Biochemist: The target is a transposase zinc-ribbon domain-containing protein from Acinetobacter.

Target sequence: MYFMSKGSVENYSFISIKQLNLKSLFSADHLKKYKNISITASNDYGSYNLRLTHSPCNYGGVRFWFLCSCGKRYTKLYFKCRTYACRQCHQLNYISQQWNKSDIPLLRVRRLRSRLQWSQDVRDWPIYQKPKNMRYKKFSALVRELEKREQERLQMFIVYLNGLGIR

Starting minibinder: MRRFELGEDAILEVTPGGVIVLFERNPTRPRTDEELRRLAARVRRELRRAGLLPPRTLVVVVQPWRDED

This is the structural model for those sequences.
Amino acid sequence: MYFMSKGSVENYSFISIKQLNLKSLFSADHLKKYKNISITASNDYGSYNLRLTHSPCNYGGVRFWFLCSCGKRYTKLYFKCRTYACRQCHQLNYISQQWNKSDIPLLRVRRLRSRLQWSQDVRDWPIYQKPKNMRYKKFSALVRELEKREQERLQMFIVYLNGLGIR
Amino acid sequence: MRRFELGEDAILEVTPGGVIVLFERNPTRPRTDEELRRLAARVRRELRRAGLLPPRTLVVVVQPWRDED
């Protein structure tokens, strides 16, 4: 016989402060004595150490937060790729993995250069010459999109380099 | 929904949110990250073996701890 909780089936796709009922477990004196709170979540994929912090609440209580590896506080962390993190950290991990997996960012840049009738070799500096069969408004929009995609590609590379410990 | 005192030093709780929480009230020494992961895994395994772990249920170990400063 086991605990009769029907609402637990998807619980480990994230972990939230609300799920944990922590206010009933801590007293004010206990929180003064213990500055850190270690929390370890165990799901079907493994066990994961998380950091918990607290702050005063407007109504005389205590608010609890997860401290993500990015340094920010959240009431919820998401489980993806065998890690608990905030949405922004998961997005950065995805961006770093895209740099390693495929040339999709490079292909986007090449496609835009082709539409502008520029060299598709990204090592060639852009000349910023408008095709004669293109309206200036469309040209400006394509150039802005190209610059955005190049900045995104650079950012992915920088995240990748930081993952290697180069800086 | 259900709380069980494990002596004076620990509480086991099935929360209204459907999570199983083990709270260690008075830890005697700091535990390493590896010790904590092993403890959480052991608690999960024992609950499963006893038939007390519903499918896809999160087991959480909470240990207050002082900075080593």
């Amino acid at each position: 016989m086991y605990f009769m909780s029907k609402g637990s089936v998807e619980n480990y796709s994230f972990i939230s402060i609300k799920q944990l009922n922590l206010k009933s477990l801590f007293s004010a004196d206990h929180l003064k004595k213990y500055k850190n709170i270690s929390i370890t979540a165990s799901n079907d994929y493994g066990s994961y150490n998380l950091r918990l912090t607290h702050s005063p609440c407007n109504y005389g209580g205590v608010r609890f937060w997860f401290l993500c590896s990015c340094g920010k506080r959240y009431t919820k962390l998401y489980f993806k790729c065998r890690t608990y993190a905030c949405r922004q950290c998961h997005q950065l991990n995805y961006i770093s993995q895209q740099w390693n997996k495929s040339d999709i960012p490079l292909l986007r840049v090449r496609r835009l250069r082709s539409r502008l009738q520029w060299s598709q070799d990204v090592r060639d500096w852009p000349i910023y010459q408008k095709p004669k069969n293109m309206r200036y408004k469309k040209f400006s929009a394509l150039v802005r999109e190209l610059e955005k995609r190049e900045q995104e590609r650079l950012q992915m590379f920088i995240v990748y380099l930081n993952g290697l410990g180069i800086r | 929904m259900r709380r069980f005192e494990l002596g004076e030093d620990a509480i086991l709780e099935v929360t209204p949110g459907g999570v199983i929480v083990l709270f260690e009230r008075n830890p005697t020494r700091p535990r390493t990250d590896e010790e904590l992961r092993r403890l959480a895994a052991r608690v999960r395994r024992e609950l499963r073996r006893a038939g007390l772990l519903p499918p896809r249920t999160l087991v959480v170990v909470v240990q207050p701890w002082r900075d080593e400063d």

The structures and binding effects here are computed, and however plausible, none has been measured.

What does mutating the binder's leucine 58 to histidine do?

Structural biologist: It scores below the parent sequence. Leu58, on the binder's fourth strand, rests against the target's Tyr12, Ile15 and Asn43. With histidine the binder cannot be placed reliably, so I can only infer that a polar ring suits this partly greasy patch less well.

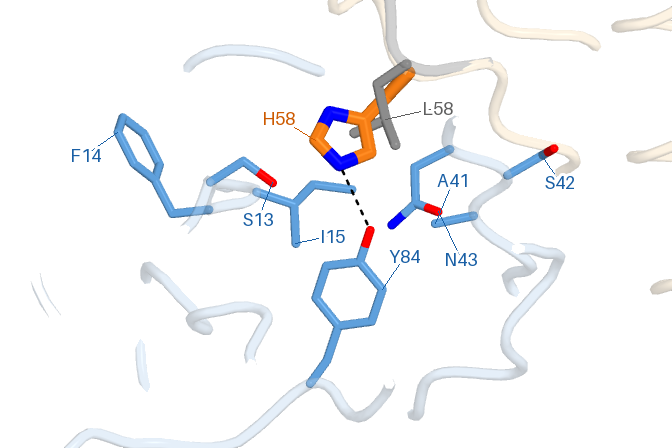
Leucine 58 to histidine near the target's Ile15 and Asn43, with the old side chain gray, the new one orange and target residues blue. Dashes in these pictures mark polar contacts in a single prediction; only those that persist from model to model count as bonds in the text.

Biochemist: And alanine 41 to leucine, in the binder's helix?

Structural biologist: Predicted affinity decreases. Ala41 only grazes the target's Ser42 and Ser47. Leucine presses against Ser47, and the binder's Trp65 gains contact with target Asn36. These added contacts don't explain the setback, and we keep alanine.

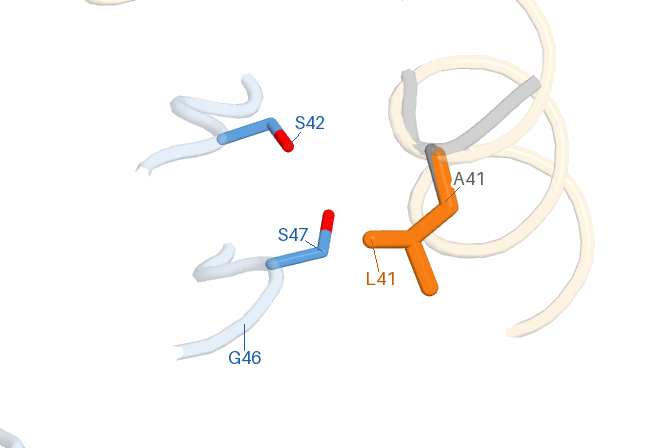
Alanine 41 to leucine, with the target's Ser42, Gly46 and Ser47.

Biochemist: How about leucine 47 to phenylalanine together with leucine 58 to glutamine?

Structural biologist: The pair comes out far behind in the prediction, with no trustworthy bound arrangement. The binder's helical Leu47 has no lasting target contact, while Leu58 again gives way to a polar residue. That fits a preference for a hydrophobic side chain at 58, but either mutation could be responsible.

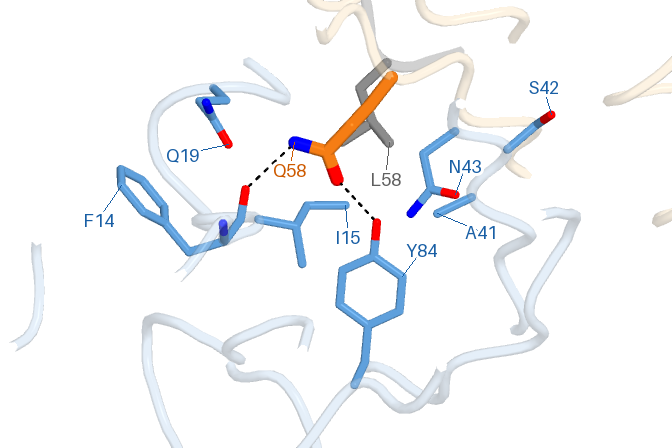
Leucine 58 to glutamine, with target residues including Ile15, Ala41 and Asn43.

Biochemist: What happens with proline 64 to glutamine, on the fourth strand?

Structural biologist: It is predicted to stabilize the complex. Proline lies against the target's Phe26, His30 and Tyr34 but cannot donate a hydrogen bond. Glutamine still touches Phe26 and Tyr34 and adds hydrogen bonds to the backbone of His30 and Tyr34, which probably accounts for the gain. Several other contacts shift, including the loss of binder Ile11 against target Leu25. This becomes the parent sequence.

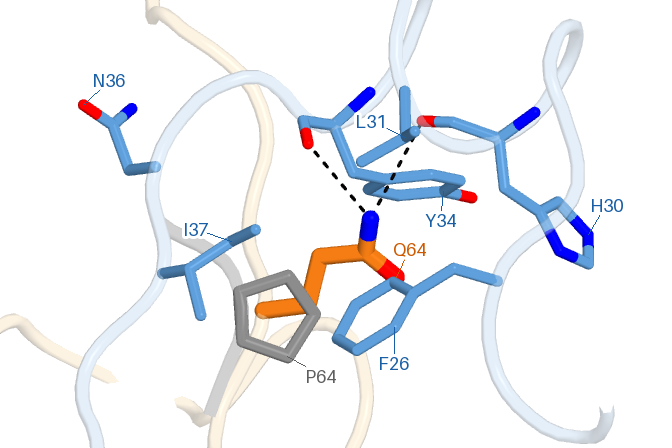
Proline 64 to glutamine, with the target's Phe26, His30 and Tyr34.

Biochemist: Then phenylalanine 23 to glutamate, on the third strand?

Structural biologist: That mutation is predicted to diminish binding. Phe23 covers the target's Leu25 and Phe26, whereas glutamate reaches only Leu25, and the binder's Arg25 comes away from target Tyr34. A carboxylate is probably a poor substitute for an aromatic ring on so hydrophobic a surface.

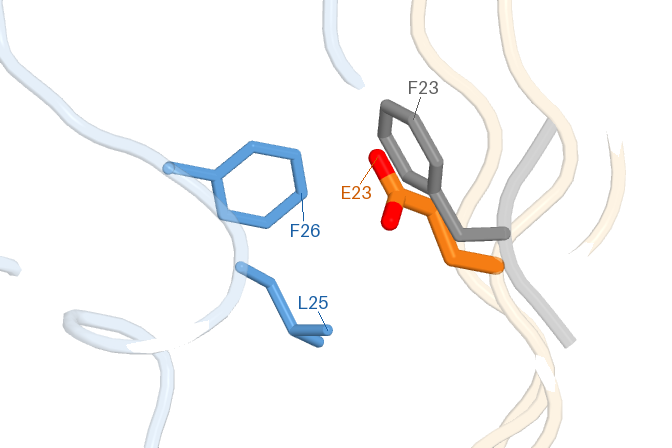
Phenylalanine 23 to glutamate, beside the target's Leu25 and Phe26.

Biochemist: What if we change the new glutamine 64 to histidine?

Structural biologist: The variant scores below the parent sequence. Histidine touches the target's Phe26, His30, Tyr34 and Ile37 and keeps the hydrogen bond to the Tyr34 backbone, but loses the one to the His30 backbone. Binder Arg25 also leaves Tyr34. Glutamine's flexible amide seems better able to reach both backbone partners, so it stays.

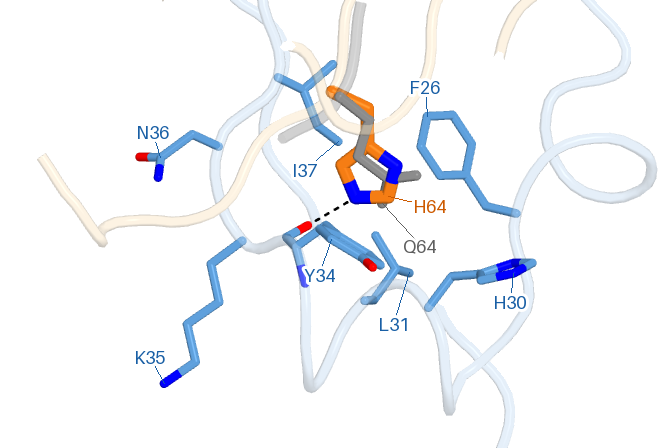
Glutamine 64 to histidine, among the target's Phe26, His30, Tyr34 and Ile37.

Biochemist: How does valine 21 to proline fare?

Structural biologist: It comes out behind in the prediction. Val21, on the third strand, only brushes the target's Leu20 and Leu25, and proline makes no persistent contact. Hydrogen bonds from binder Arg3 to target Ser24 and from binder Glu13 to target Asn21 also disappear. Proline may distort the sheet that positions those residues.

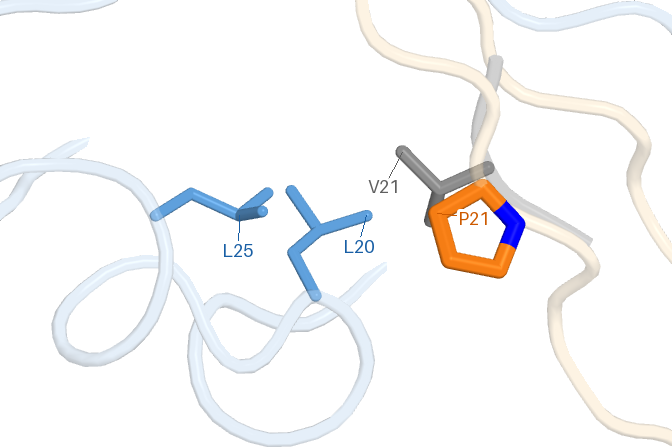
Valine 21 to proline, near the target's Leu20 and Leu25.

Biochemist: Back in the helix, what about arginine 44 to methionine?

Structural biologist: Predicted affinity decreases sharply. The binder's Arg44 forms a salt bridge with the target's Asp44, hydrogen-bonds to the Ser42 backbone and leans on Asn43. Methionine is long but uncharged, and merely skims Ser42 and Asp44. Contacts elsewhere come and go, but losing that polar anchor is the likeliest cause.

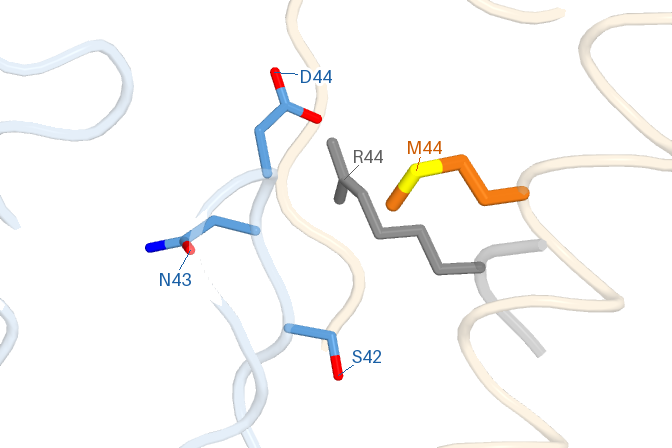
Arginine 44 to methionine, with the target's Ser42, Asn43 and Asp44.

Biochemist: And leucine 36 to asparagine, in the same helix?

Structural biologist: This one is predicted to boost binding. Leucine makes only glancing contact with the target's Ser38, Thr40 and Asn49. Asparagine hydrogen-bonds to Ser38 and settles against Thr40, and the binder's Gln63 gains a side-chain hydrogen bond to Ser38, though binder Ala40 loses touch with Thr40. A small amide seems to suit this hydroxyl-bearing face of the target strand. Asn36 joins Gln64 in the parent sequence.

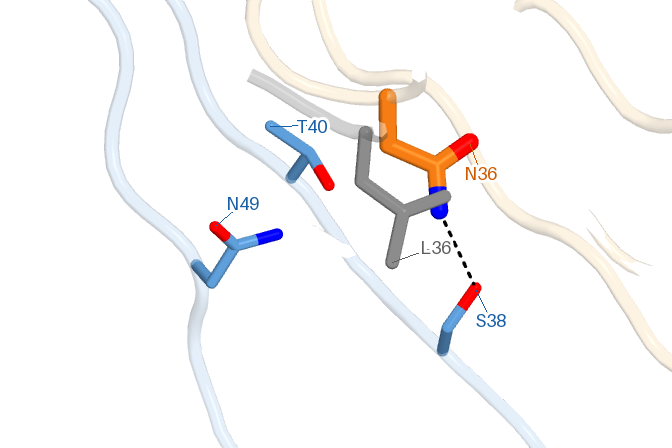
Leucine 36 to asparagine, facing the target's Ser38, Thr40 and Asn49.

Biochemist: Does threonine 32 to serine make a difference?

Structural biologist: It scores about level with the parent sequence. Neither residue has a stable target contact from this binder loop, so dropping a methyl group probably matters little. We keep threonine.

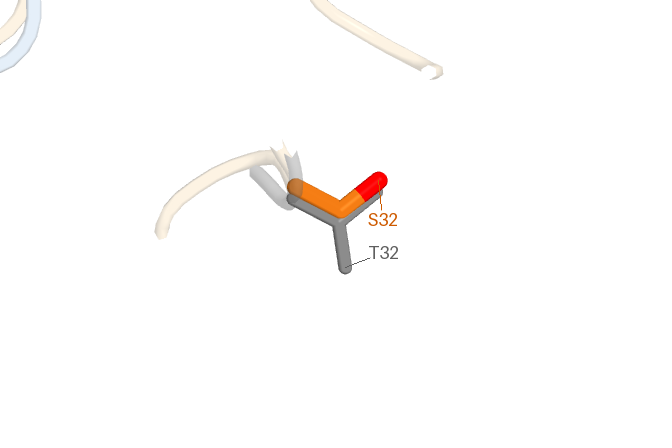
Threonine 32 to serine, with no target residue close enough to be drawn.

Biochemist: What about phenylalanine 23 to valine with arginine 37 to methionine?

Structural biologist: Together they are predicted to destabilize the complex. Valine keeps the target's Phe26 but no longer reaches Leu25. In the helix, methionine preserves arginine's contacts with target Thr40, Ser47 and Asn49 and its backbone hydrogen bond to Ser47, but loses the side-chain bond to Asn49. Binder Thr15 and Pro16 also slip off target Asn21. The trial cannot tell us which mutation costs more.

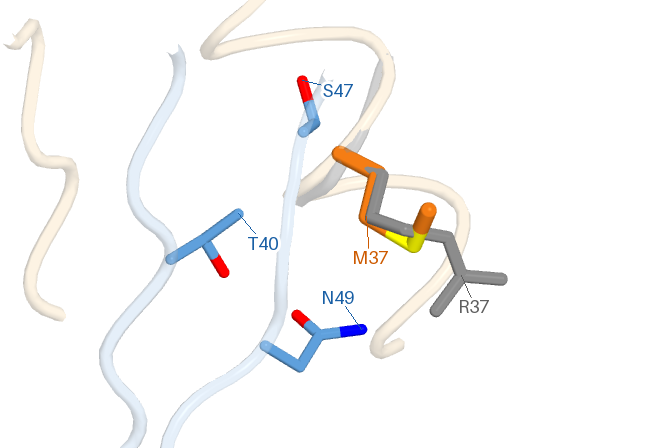
Arginine 37 to methionine near the target's Thr40, Ser47 and Asn49, with the old binder laid onto the new pose.

Biochemist: Suppose we combine glutamate 5 to arginine and glutamine 63 to arginine?

Structural biologist: That scores far below the parent sequence, and no dependable pose emerges. Glu5, on the binder's first strand, has no regular partner on the target, whereas Gln63 bonds to target Ser38 through both backbone and side chain. Disturbing that site is a plausible cause, but the two mutations can't be separated.

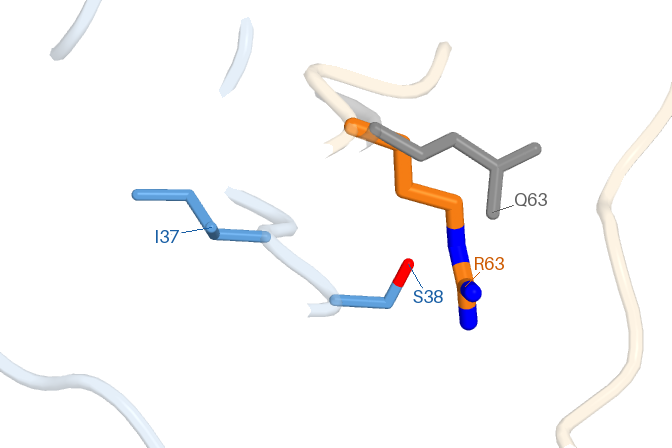
Glutamine 63 to arginine by the target's Ile37 and Ser38, with the variant laid onto the earlier design's pose.

Biochemist: And glutamine 63 to arginine paired with glutamate 13 to glutamine?

Structural biologist: Again, predicted affinity decreases steeply. Arg63 keeps the backbone pairing with target Ser38 but lacks the side-chain bond, and the binder's Asn36 leaves target Thr40. On the second strand, Gln13 trades glutamate's hydrogen bond to target Asn21 for bonds to Ser24 and the Leu20 backbone, plus contact with Leu25. Arg63 is common to both of these trials, which makes it a suspect, though it is never tested alone.

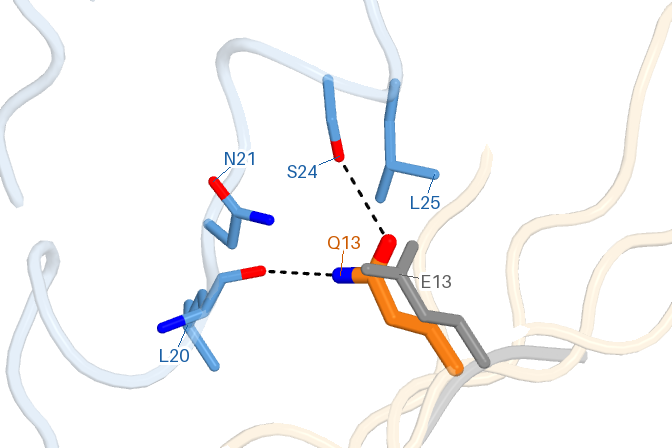
Glutamate 13 to glutamine, with the target's Leu20, Asn21, Ser24 and Leu25.

Biochemist: What does valine 61 to proline do on the fourth strand?

Structural biologist: It is predicted to destabilize the complex severely. Val61 pairs backbone to backbone with the target's Thr40, helping join the two proteins into one sheet. The proline variant has no convincing placement. Proline lacks an amide hydrogen and fits strands poorly, so it probably breaks this pairing.

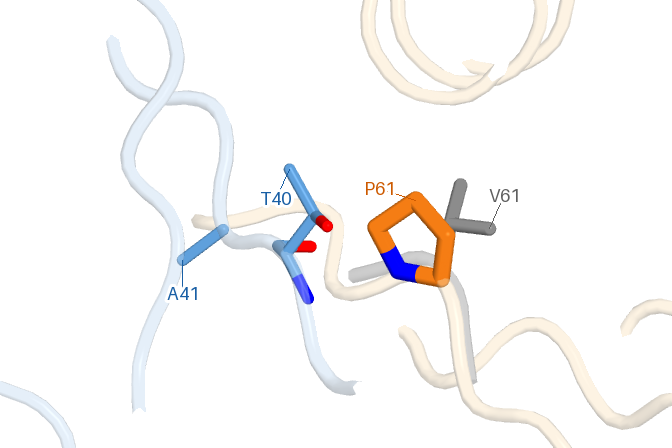
Valine 61 to proline by the target's Thr40 and Ala41, with the variant laid onto the earlier design's pose.

Biochemist: How do alanine 10 to threonine and arginine 56 to glycine fare together?

Structural biologist: They come out ahead in the prediction. Position 10, on the binder's second strand, has no sustained target contact either way, although neighbouring Ile11 regains target Leu25. In a binder loop, Arg56 only grazes the target's Glu10 and Asp44, and glycine just brushes Asp44. The contacts explain little. Threonine may favor the strand, or glycine may ease the loop, but neither can be credited alone. Both enter the parent sequence.

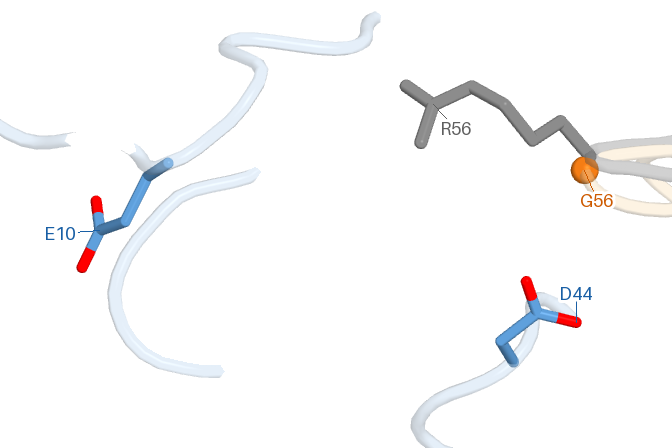
Arginine 56 to glycine, near the target's Glu10 and Asp44.

Biochemist: And tryptophan 65 to leucine, on the fourth strand?

Structural biologist: That is predicted to diminish binding greatly. Tryptophan spreads across the target's Asn36, Ile37 and Ser38. Leucine preserves the backbone pairing with target Lys35 and Asn36 but rests only on Asn36, and the binder's Asp67 loses its hydrogen bond to that residue. Despite some gains elsewhere, the broad indole ring seems hard to replace.

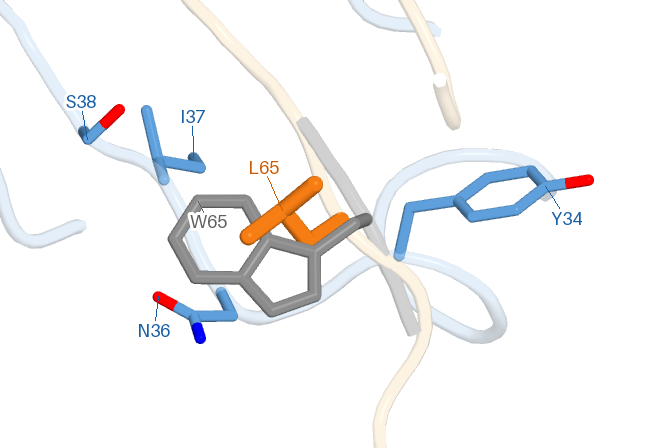
Tryptophan 65 to leucine, with the target's Tyr34, Asn36, Ile37 and Ser38.

Biochemist: Which design is best overall?

Structural biologist: The one carrying proline 64 to glutamine, leucine 36 to asparagine, alanine 10 to threonine and arginine 56 to glycine. It scores far above the starting design, and its interface is predicted with confidence.

Final sequence: MRRFELGEDTILEVTPGGVIVLFERNPTRPRTDEENRRLAARVRRELRRAGLLPPGTLVVVVQQWRDED

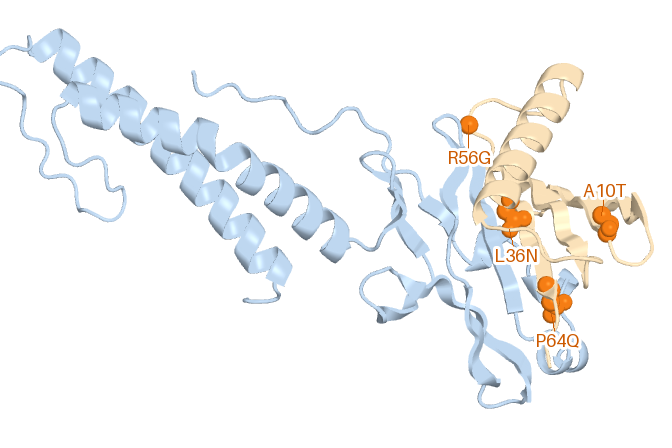
The whole final complex, with the target pale blue, the binder pale orange and side chains that differ from the start as orange spheres.

Biochemist: So what does this target want from a binder?

Structural biologist: The predictions favor a strand that pairs with the target's backbone from Lys35 to Ser42, here through binder positions 59, 61, 63 and 65. Beside it they favor hydrophobic side chains: binder Leu58 against target Ile15, Val60 and Val62 around target Ile39, and Phe23 over target Leu25 and Phe26. Binder position 65 appears to need a broad ring such as tryptophan's.

Polar groups do well where they have specific partners. The binder's Gln64 bonds to the target's His30 and Tyr34 backbone, its Asn36 and Gln63 bond to target Ser38, and its Arg44 meets target Asp44. Its Arg37 bonds to target Asn49, though that residue's value is not isolated.

The predictions argue against proline at strand positions 21 and 61, polar replacements at 23 and 58, leucine's bulk at 41 and losing the arginine at 44. Less certainly, they also disfavor arginine at 63.